Designing a minibinder against a DUF2383 domain

The surface in question is a broad stretch of a mostly helical DUF2383 domain-containing protein from Planctomycetales. Several helices contribute to it, mixing aliphatic and aromatic side chains with polar and charged ones. The binder is a 67-residue minibinder built around two helices. All structures and binding outcomes here are computed, not measured.

Target sequence: MSYEQVGTVLKEVCRFHQHESELFDRLAKRVTQPRARMLLESMSDHERQLAAALTEYLSGAPQSVLNTWLGRRLDLPSALAISDPQLDADASVDELLQVGLDLDERLLEVLQECAECCGPESVQQLFRTFVDQQQQEERLLARQAMRSLDL

Starting binder: MSEEEAKKAAKKLLKPFQKPTSSLLKTADEIDSDDEDGKLQKKYAFRSLSISRLLVAFLISISKSSS

Predicted starting complex, target first:
């Protein structure tokens, strides 16, 4: 069984964000409502900036970090493949936001699986704790009481 | 790496990820941030940012435990 490296995972996640941006750009050309188009353009820009931030990290990260081997091979291109959603040209803002949320949930699920399969128990526990903290922050954001996160 | 050192490293590394882009914020203002669409848009922006934070923390932790 061949192993993946940290740098490879980062590159694949960067590509996933680029693919999301490209999807949202394509959807923006198909939708008829101006609000939906503006939203998709904003979502695309958001994803593009996340990909750019990962690219910047990759350019500055120590090779010892990037060359670290995970304990298992991951077929990330297949696991993170994005298919076109089946949306009408008059899709609502809510439907479009849900597409983005579902895609990000898939990424989170893949990363959780990687942690469970490839990391030692201490890393798995750190990951679960961080996920619980992020879910709590999302509930606070829904109540408009959001604070800046510190790690 | 200590928890405080990991937190500082993650915070520095995550600085570009800390806020949604101005385009996403402008669209939220136009949707009216107090209705359900505005709340959902903020959830999307926060979720995508949080996943990037998780990724960096995960990979730093893997690198530290593997060395």
């Amino acid at each position: 069984m061949s192993y993946e490296q940290v740098g490879t995972v980062l590159k694949e996640v960067c590509r996933f964000h680029q693919h999301e941006s490209e999807l949202f750009d394509r959807l923006a050309k198909r939708v008829t409502q101006p609000r939906a188009r503006m939203l998709l353009e904003s979502m695309s820009d958001h994803e593009r900036q996340l990909a750019a931030a990962l690219t910047e990290y990759l350019s500055g990260a120590p090779q010892s970090v990037l060359n670290t081997w995970l304990g298992r091979r991951l077929d990330l291109p297949s696991a993170l493949a994005i298919s076109d959603p089946q949306l009408d040209a008059d899709a609502s803002v809510d439907e479009l936001l849900q597409v983005g949320l579902d895609l990000d949930e898939r990424l989170l699920e893949v990363l959780q699986e990687c942690a469970e399969c490839c990391g030692p128990e201490s890393v798995q526990q750190l990951f679960r704790t961080f996920v619980d903290q992020q879910q709590q922050e999302e509930r606070l954001l829904a109540r408009q009481a959001m604070r800046s996160l510190d790690l | 790496m200590s928890e405080e050192e990991a937190k500082k490293a993650a915070k520095k590394l995550l600085k570009p990820f800390q806020k949604p882009t101005s385009s996403l914020l402008k669209t939220a203002d136009e949707i009216d941030s107090d209705d359900e669409d505005g709340k959902l848009q903020k959830k999307y922006a926060f979720r995508s940012l949080s996943i990037s934070r998780l990724l960096v923390a995960f990979l730093i932790s893997i690198s530290k435990s593997s060395s």

Mutations always refer to the binder, and each variant is made from the best design so far. At the outset that is the starting binder, which has no reliable modelled position on the target.

1. The first variant is Leu14Ala + Leu59Glu, which changes a leucine in each helix. Neither has known contacts. Computationally, it binds less favorably than the starting design. It also fails to settle into a dependable pose, so there are no contacts to explain the result.

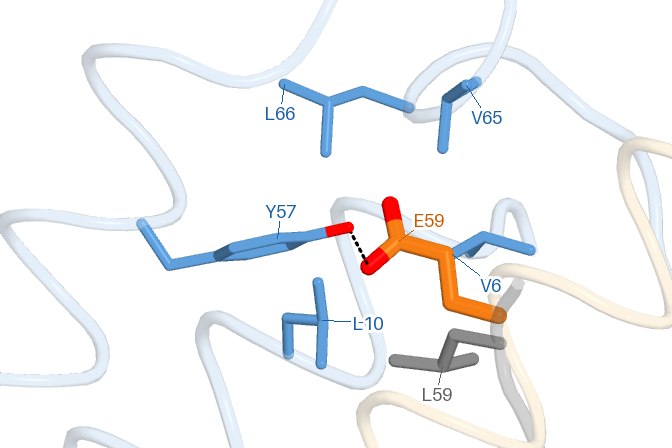
Leu59Glu near target Val6, Leu10 and Tyr57, with the old side chain in gray, the new one in orange and target residues in blue. In every panel, a dashed line is a polar contact in that particular model; the discussion ignores those that don't recur across predictions.

2. Leu24Thr + Arg47Lys + Leu54Glu alters one site in the first helix and two in the second, all without established partners. With these mutations, predicted binding is likely to be poorer. The placement stays uncertain. Losing two leucines may remove useful hydrophobic surface, but that is a guess.

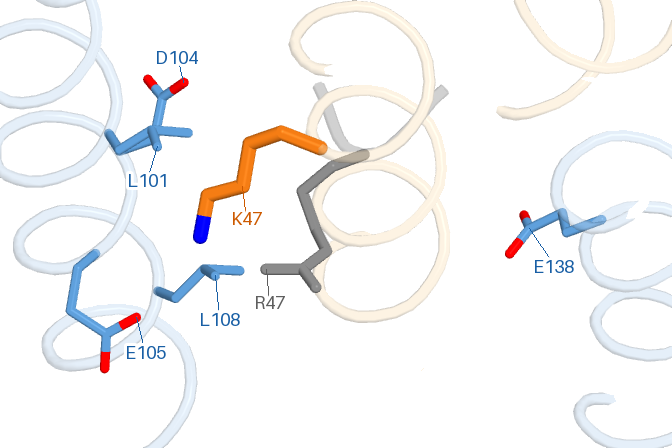
Arg47Lys with target Leu101, Asp104, Glu105, Leu108 and Glu138.

3. Leu54Trp + Leu55Val + Leu59Phe exchanges three second-helix leucines, still unplaced, for other hydrophobic residues. Predicted binding comes out about equal to that of the starting design, which stays in place. The added aromatic bulk brings no trustworthy pose.

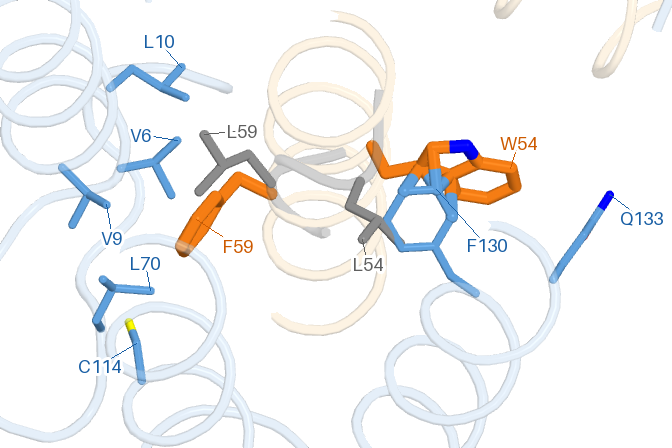
Leu54Trp and Leu59Phe among target residues including Val6, Leu10, Cys114 and Phe130.

4. Lys7Gln + Phe46Ala + Leu54Asp again changes residues with no assignable contacts. The prediction flags it as probably looser than the starting design. There is no firm pose to interpret, although both variants with an acid at binder position 54 have now fared worse.

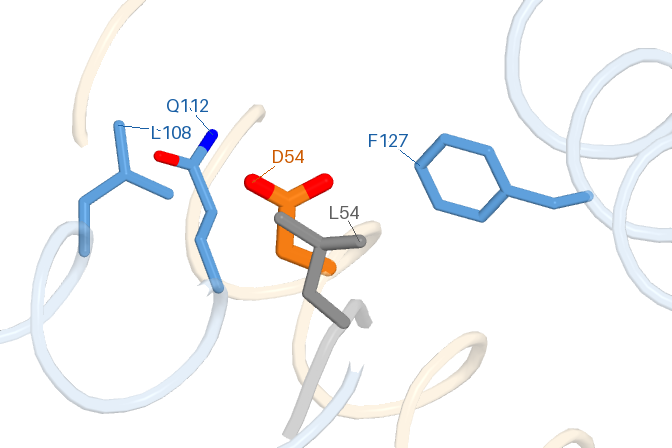
Leu54Asp with target Leu108, Gln112 and Phe127, the old binder laid onto the new pose.

5. Ala10Val + Leu54Phe + Ser65Asp changes three more residues whose partners are unknown. The computed binding call is essentially unchanged, and the starting design is kept. This model does yield contacts: binder Phe54 rests against target Leu111, Phe127 and Phe130, while the other new residues make no consistent contact. That suggests a hydrophobic home for position 54.

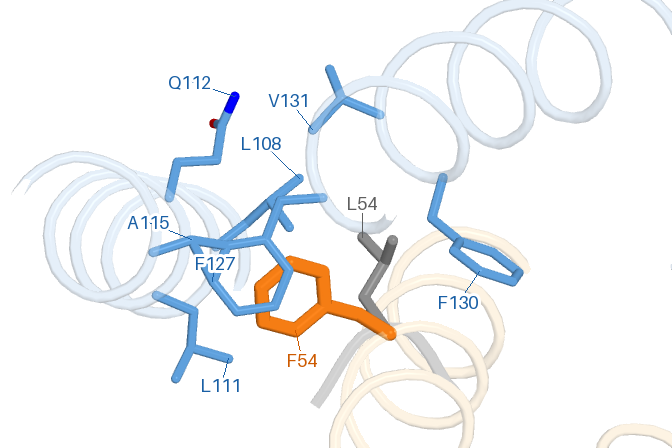
Leu54Phe with target residues including Leu111, Phe127 and Phe130.

6. Pro20Ala + Ser23Asn + Ser50Gly changes two first-helix residues and one in the second helix, none with a defined partner. Computationally, it binds far more favorably than the starting design and becomes the best design so far. Binder Ala20 makes a backbone hydrogen bond to target His46 and lies against target Gln49, which also hydrogen-bonds to binder Asn23. Binder Gly50 only grazes target Phe130 and Gln134. Removing proline may let the helix form more regularly, and glycine may allow a closer approach, but their contributions cannot be separated.

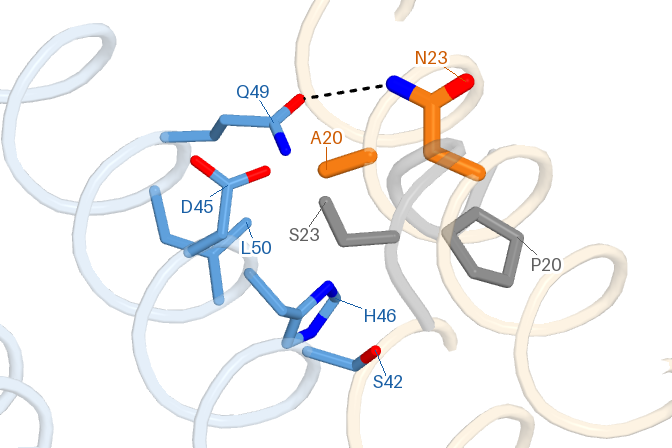
Pro20Ala and Ser23Asn with target residues including His46, Gln49 and Leu50.

7. Next comes Asn23Tyr + Glu36Asp + Leu59Glu. Binder Asn23 bonds to target Gln49, Glu36 has no stable partner, and Leu59 packs against target Leu10 and Tyr57. Binding is predicted to be much poorer. Binder Tyr23 and Asp36 find no lasting contact, Glu59 trades the packing for a hydrogen bond to target Tyr57, and Ala20 loses its bond to target His46. Loosening the first helix while putting charge in a hydrophobic spot plausibly explains the drop.

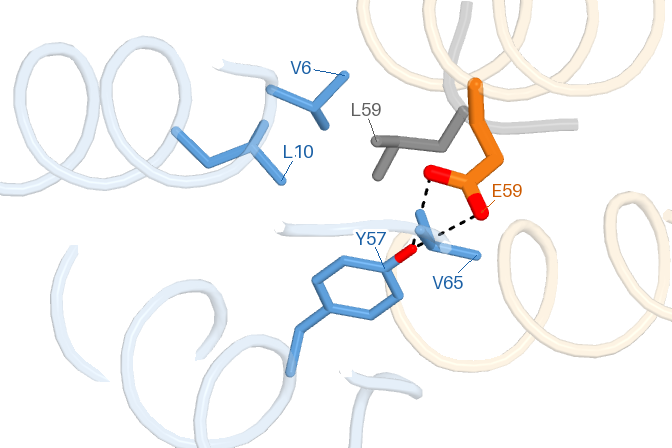
Leu59Glu with target Val6, Leu10, Tyr57 and Val65.

8. Ala20Ile + Lys43Leu + Leu59Ile changes the binder's contacts with target His46 and Gln49, with Leu101, and with Leu10 and Tyr57, respectively. Predicted binding comes out far weaker than for the best design so far. Binder Leu43 adds contacts with target Glu138 and Leu141, but Ile59 scarcely reaches the target. Binder Ile20 touches target Gln49 and Leu50 without bonding to His46, and binder Asn23 loses its hydrogen bond too. A branched side chain may be too bulky at position 20.

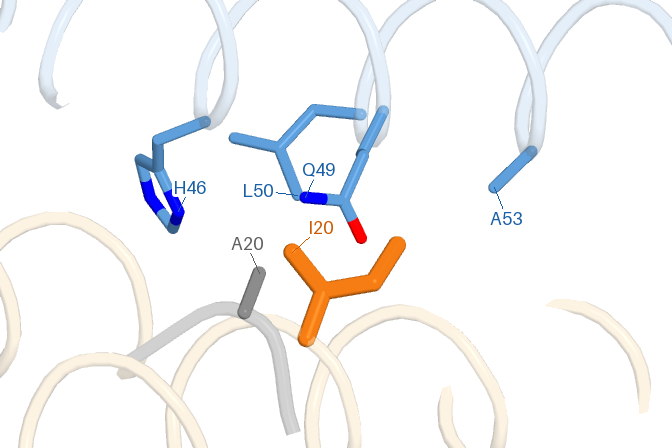
Ala20Ile with target His46, Gln49, Leu50 and Ala53.

9. Leu40Lys + Leu59Ile replaces a binder leucine lying against target Asp94 and Leu97, and the one against target Leu10 and Tyr57. The prediction marks it as probably tighter, and both mutations are carried forward. Binder Lys40 forms a salt bridge with target Asp94, while Ile59 retains the leucine's partners. The pose shifts, bringing binder Leu14 and Phe17 onto target Tyr57. Pairing an acid with lysine is an appealing explanation, and Ile59 alone seems unlikely to have caused the previous variant's drop.

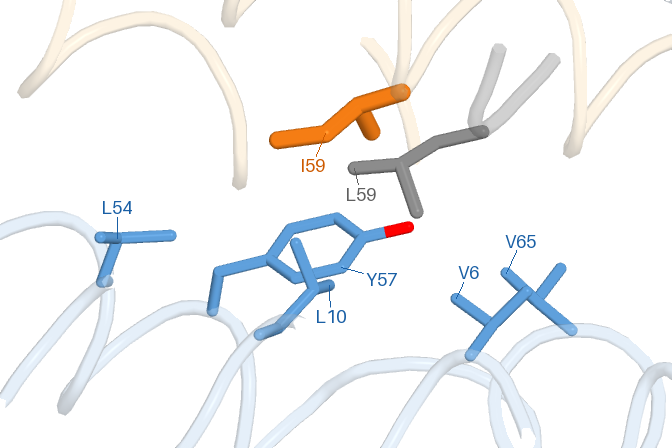
Leu59Ile with target Val6, Leu10, Leu54, Tyr57 and Val65.

10. In Leu24Gln + Gln41Leu + Tyr44Leu, the outgoing binder Leu24 packs against target Ser42, Met43 and His46. Binder Gln41 hydrogen-bonds to target Gln33 and Arg35 and touches Leu39 and Leu97, while binder Tyr44 covers target Leu97 and Leu101 and bonds to Gln98. The computed call is sharply weakened binding. Binder Gln24 has only a hydrogen bond to target Ser42, Leu41 packs around target Leu39 without the polar bonds, and Leu44 reaches just target Met43 and Leu97. Reduced packing at positions 24 and 44 is a likely cost.

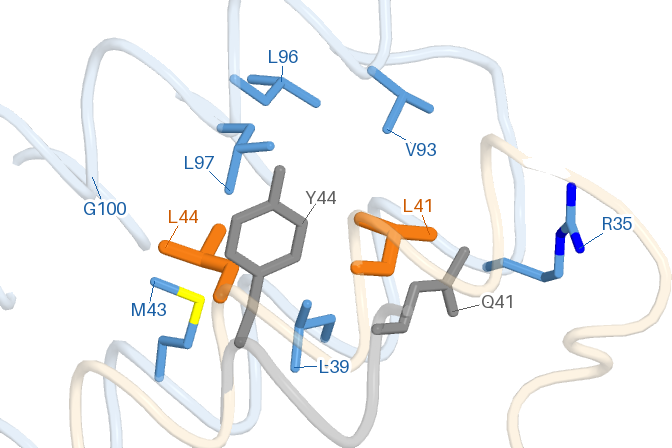
Gln41Leu and Tyr44Leu with target residues including Arg35, Leu39, Met43 and Leu97.

11. Ala20Leu + Ile60Val changes the alanine beside target His46, Gln49 and Leu50, and an isoleucine touching target Phe130. Computationally, it binds much less favorably than the best design so far. The pose moves, binder Leu20 lacks the backbone bond to target His46, and Val60 merely brushes target Leu126. Both larger residues tried in place of Ala20 lose that bond, suggesting limited room, although neither was tested alone.

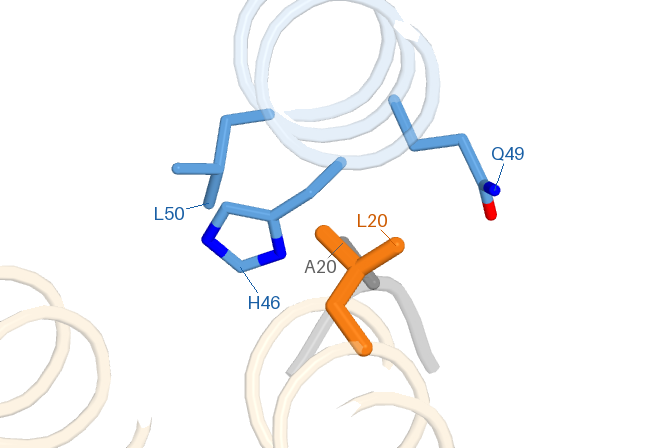
Ala20Leu with target His46, Gln49 and Leu50.

12. Leu24Gln + Ser66Asn revisits the leucine against target Ser42, Met43 and His46, along with a serine that touches target Val65 and bonds to Thr68. If both are changed, predicted binding is far poorer. In a shifted pose, binder Gln24 bonds to target Ser42 and touches His46 but misses Met43, while Asn66 hardly meets target Thr68. Every polar replacement at position 24 has appeared in a weaker prediction, so hydrophobic packing probably matters there.

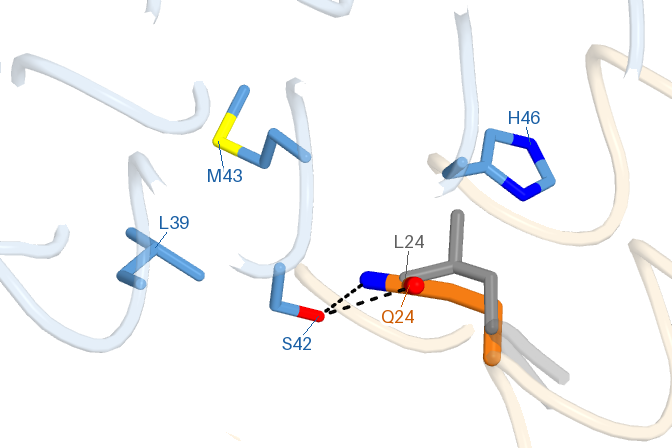
Leu24Gln with target Leu39, Ser42, Met43 and His46.

13. Ile31Phe + Ser65Lys + Ser66Asn changes a binder loop residue on target Leu39, a serine skimming target Pro120 and Val123, and the serine beside target Val65 and Thr68. Predicted binding comes out stronger, making this the best design so far. The binder repositions, with Phe31 against target Arg35, Lys65 just reaching target Cys118, and Asn66 bonding to target Thr68 and the backbone of Ser64. Any of these could help. Asn66 is tolerated here, which casts more suspicion on Gln24 in the previous variant.

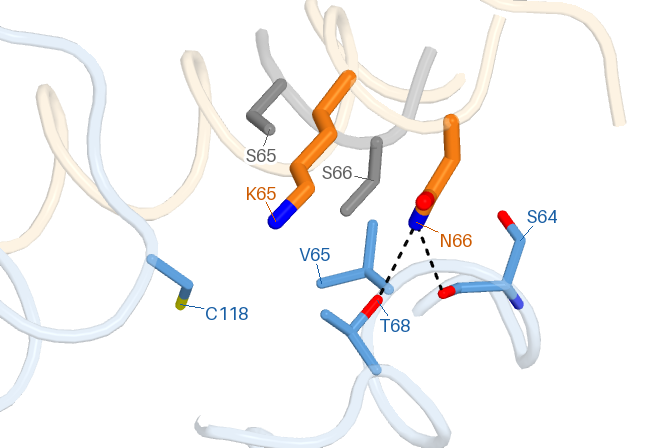
Ser66Asn and Ser65Lys with target Ser64, Val65, Thr68 and Cys118, the old binder laid onto the new pose.

14. Gln41Leu + Lys43Arg + Ser61Gly alters residues now touching target Leu39 and Leu97, Leu101, and Pro120, respectively. The prediction flags probably tighter binding, and all three are kept. Binder Leu41 has the same partners as the glutamine but matches their hydrophobic character. Binder Arg43 forms a salt bridge with target Glu137 and lies against Leu141, while binder Gly61 makes little contact. The charge pair and the better match may both contribute, and Leu41 now looks an unlikely sole culprit in variant 10.

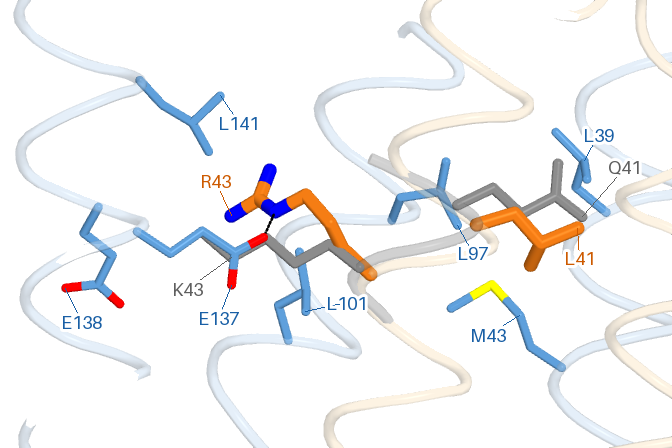
Lys43Arg and Gln41Leu with target residues including Leu39, Leu97, Glu137 and Leu141.

15. Leu54Arg + Gly61Asn replaces the leucine nestled against target Leu126, Phe127 and Phe130, and the glycine near target Pro120 and Val123. The computed call is weaker binding than for the best design so far. The pose shifts, and binder Arg54 turns to target Leu108 and Gln112, while Asn61 bonds to the backbone of target Cys118. New hydrogen bonds apparently do not repay leaving the hydrophobic patch, consistent with the earlier acids at position 54.

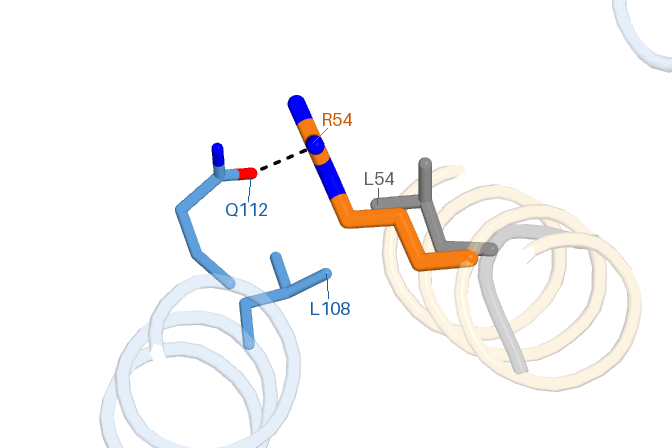
Leu54Arg with target Leu108 and Gln112, the old binder laid onto the new pose.

16. Ala9Gln + Ser63Ile changes an alanine against target Tyr57 and a serine in faint contact with target Thr68. Computationally, it binds more favorably and takes over as the best design so far. Binder Gln9 keeps the tyrosine contact and adds a hydrogen bond to the backbone of target Gly60, while binder Ile63 packs against target Val65. Both longer side chains seem to extend the interface at its edge.

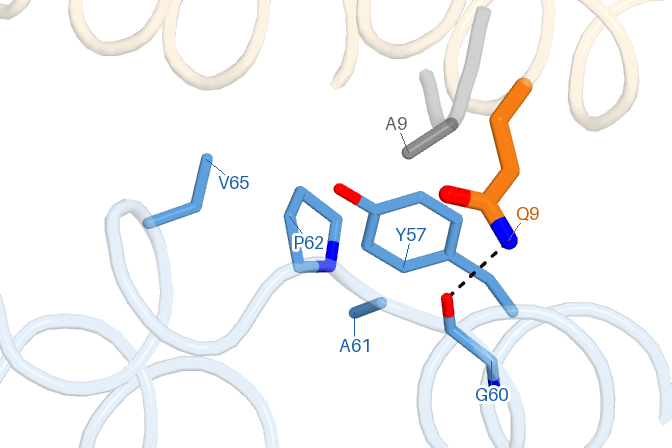
Ala9Gln with target Tyr57, Gly60, Ala61, Pro62 and Val65.

17. Gln9Asn + Ile51Glu + Phe58Arg shortens that glutamine and changes two second-helix residues. Binder Ile51 sits against target Asp104, Leu107, Leu108 and Phe130, and binder Phe58 against target Val6, Cys114, Ala115 and Cys118. With these mutations, binding is expected to be much poorer, and no reliable pose remains. Burying two charges in largely hydrophobic sites is the likely problem, especially with glutamate near target Asp104.

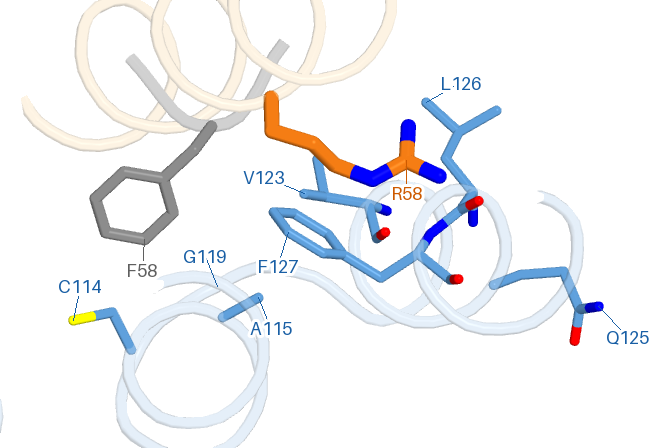
Phe58Arg with target residues including Cys114, Ala115, Val123 and Phe127, the variant laid onto the earlier design's pose.

The overall best is variant 16, which accumulates the mutations of variants 6, 9, 13, 14 and 16. It has a confidently modelled interface and is predicted to bind far better than the start.

Final binder: MSEEEAKKQAKKLLKPFQKATSNLLKTADEFDSDDEDGKKLKRYAFRSLGISRLLVAFIIGIIKKNS

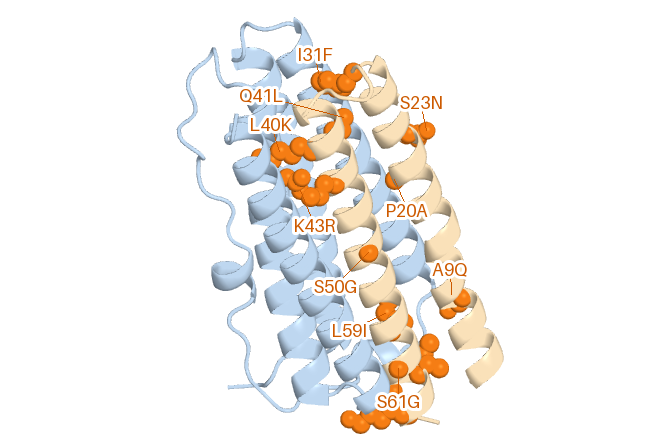
The final complex, with the target in pale blue, the binder in pale orange and side chains that differ from the start as orange spheres.

So what does this target want? Mutations came in groups, so single-position preferences are inferences, but the predictions favor a hydrophobic face along the binder's second helix. Binder Ile51, Leu54, Leu55, Phe58 and Ile59 cover a patch that includes target Leu10, Leu107, Leu111, Cys114, Phe127 and Phe130. Further up that helix, binder Leu41 and Tyr44 meet target Leu39, Leu97 and Leu101.

On the first helix, the predictions favor a small residue at position 20, whose backbone bonds to target His46, with Asn23 bonding to target Gln49 and a leucine at 24. Binder Leu13 and Phe17 add packing against target Ala53 and Leu54.

Polar groups suit sites where they have partners: binder Lys40 with target Asp94, binder Arg43 and Arg47 beside target Glu137 and Glu138, and binder Gln9 and Asn66 with exposed target backbone. The predictions argue against charge at binder positions 51, 54, 58 and 59, bulk at 20 and 23, and polar residues at 24, even when the replacement offers a new hydrogen bond.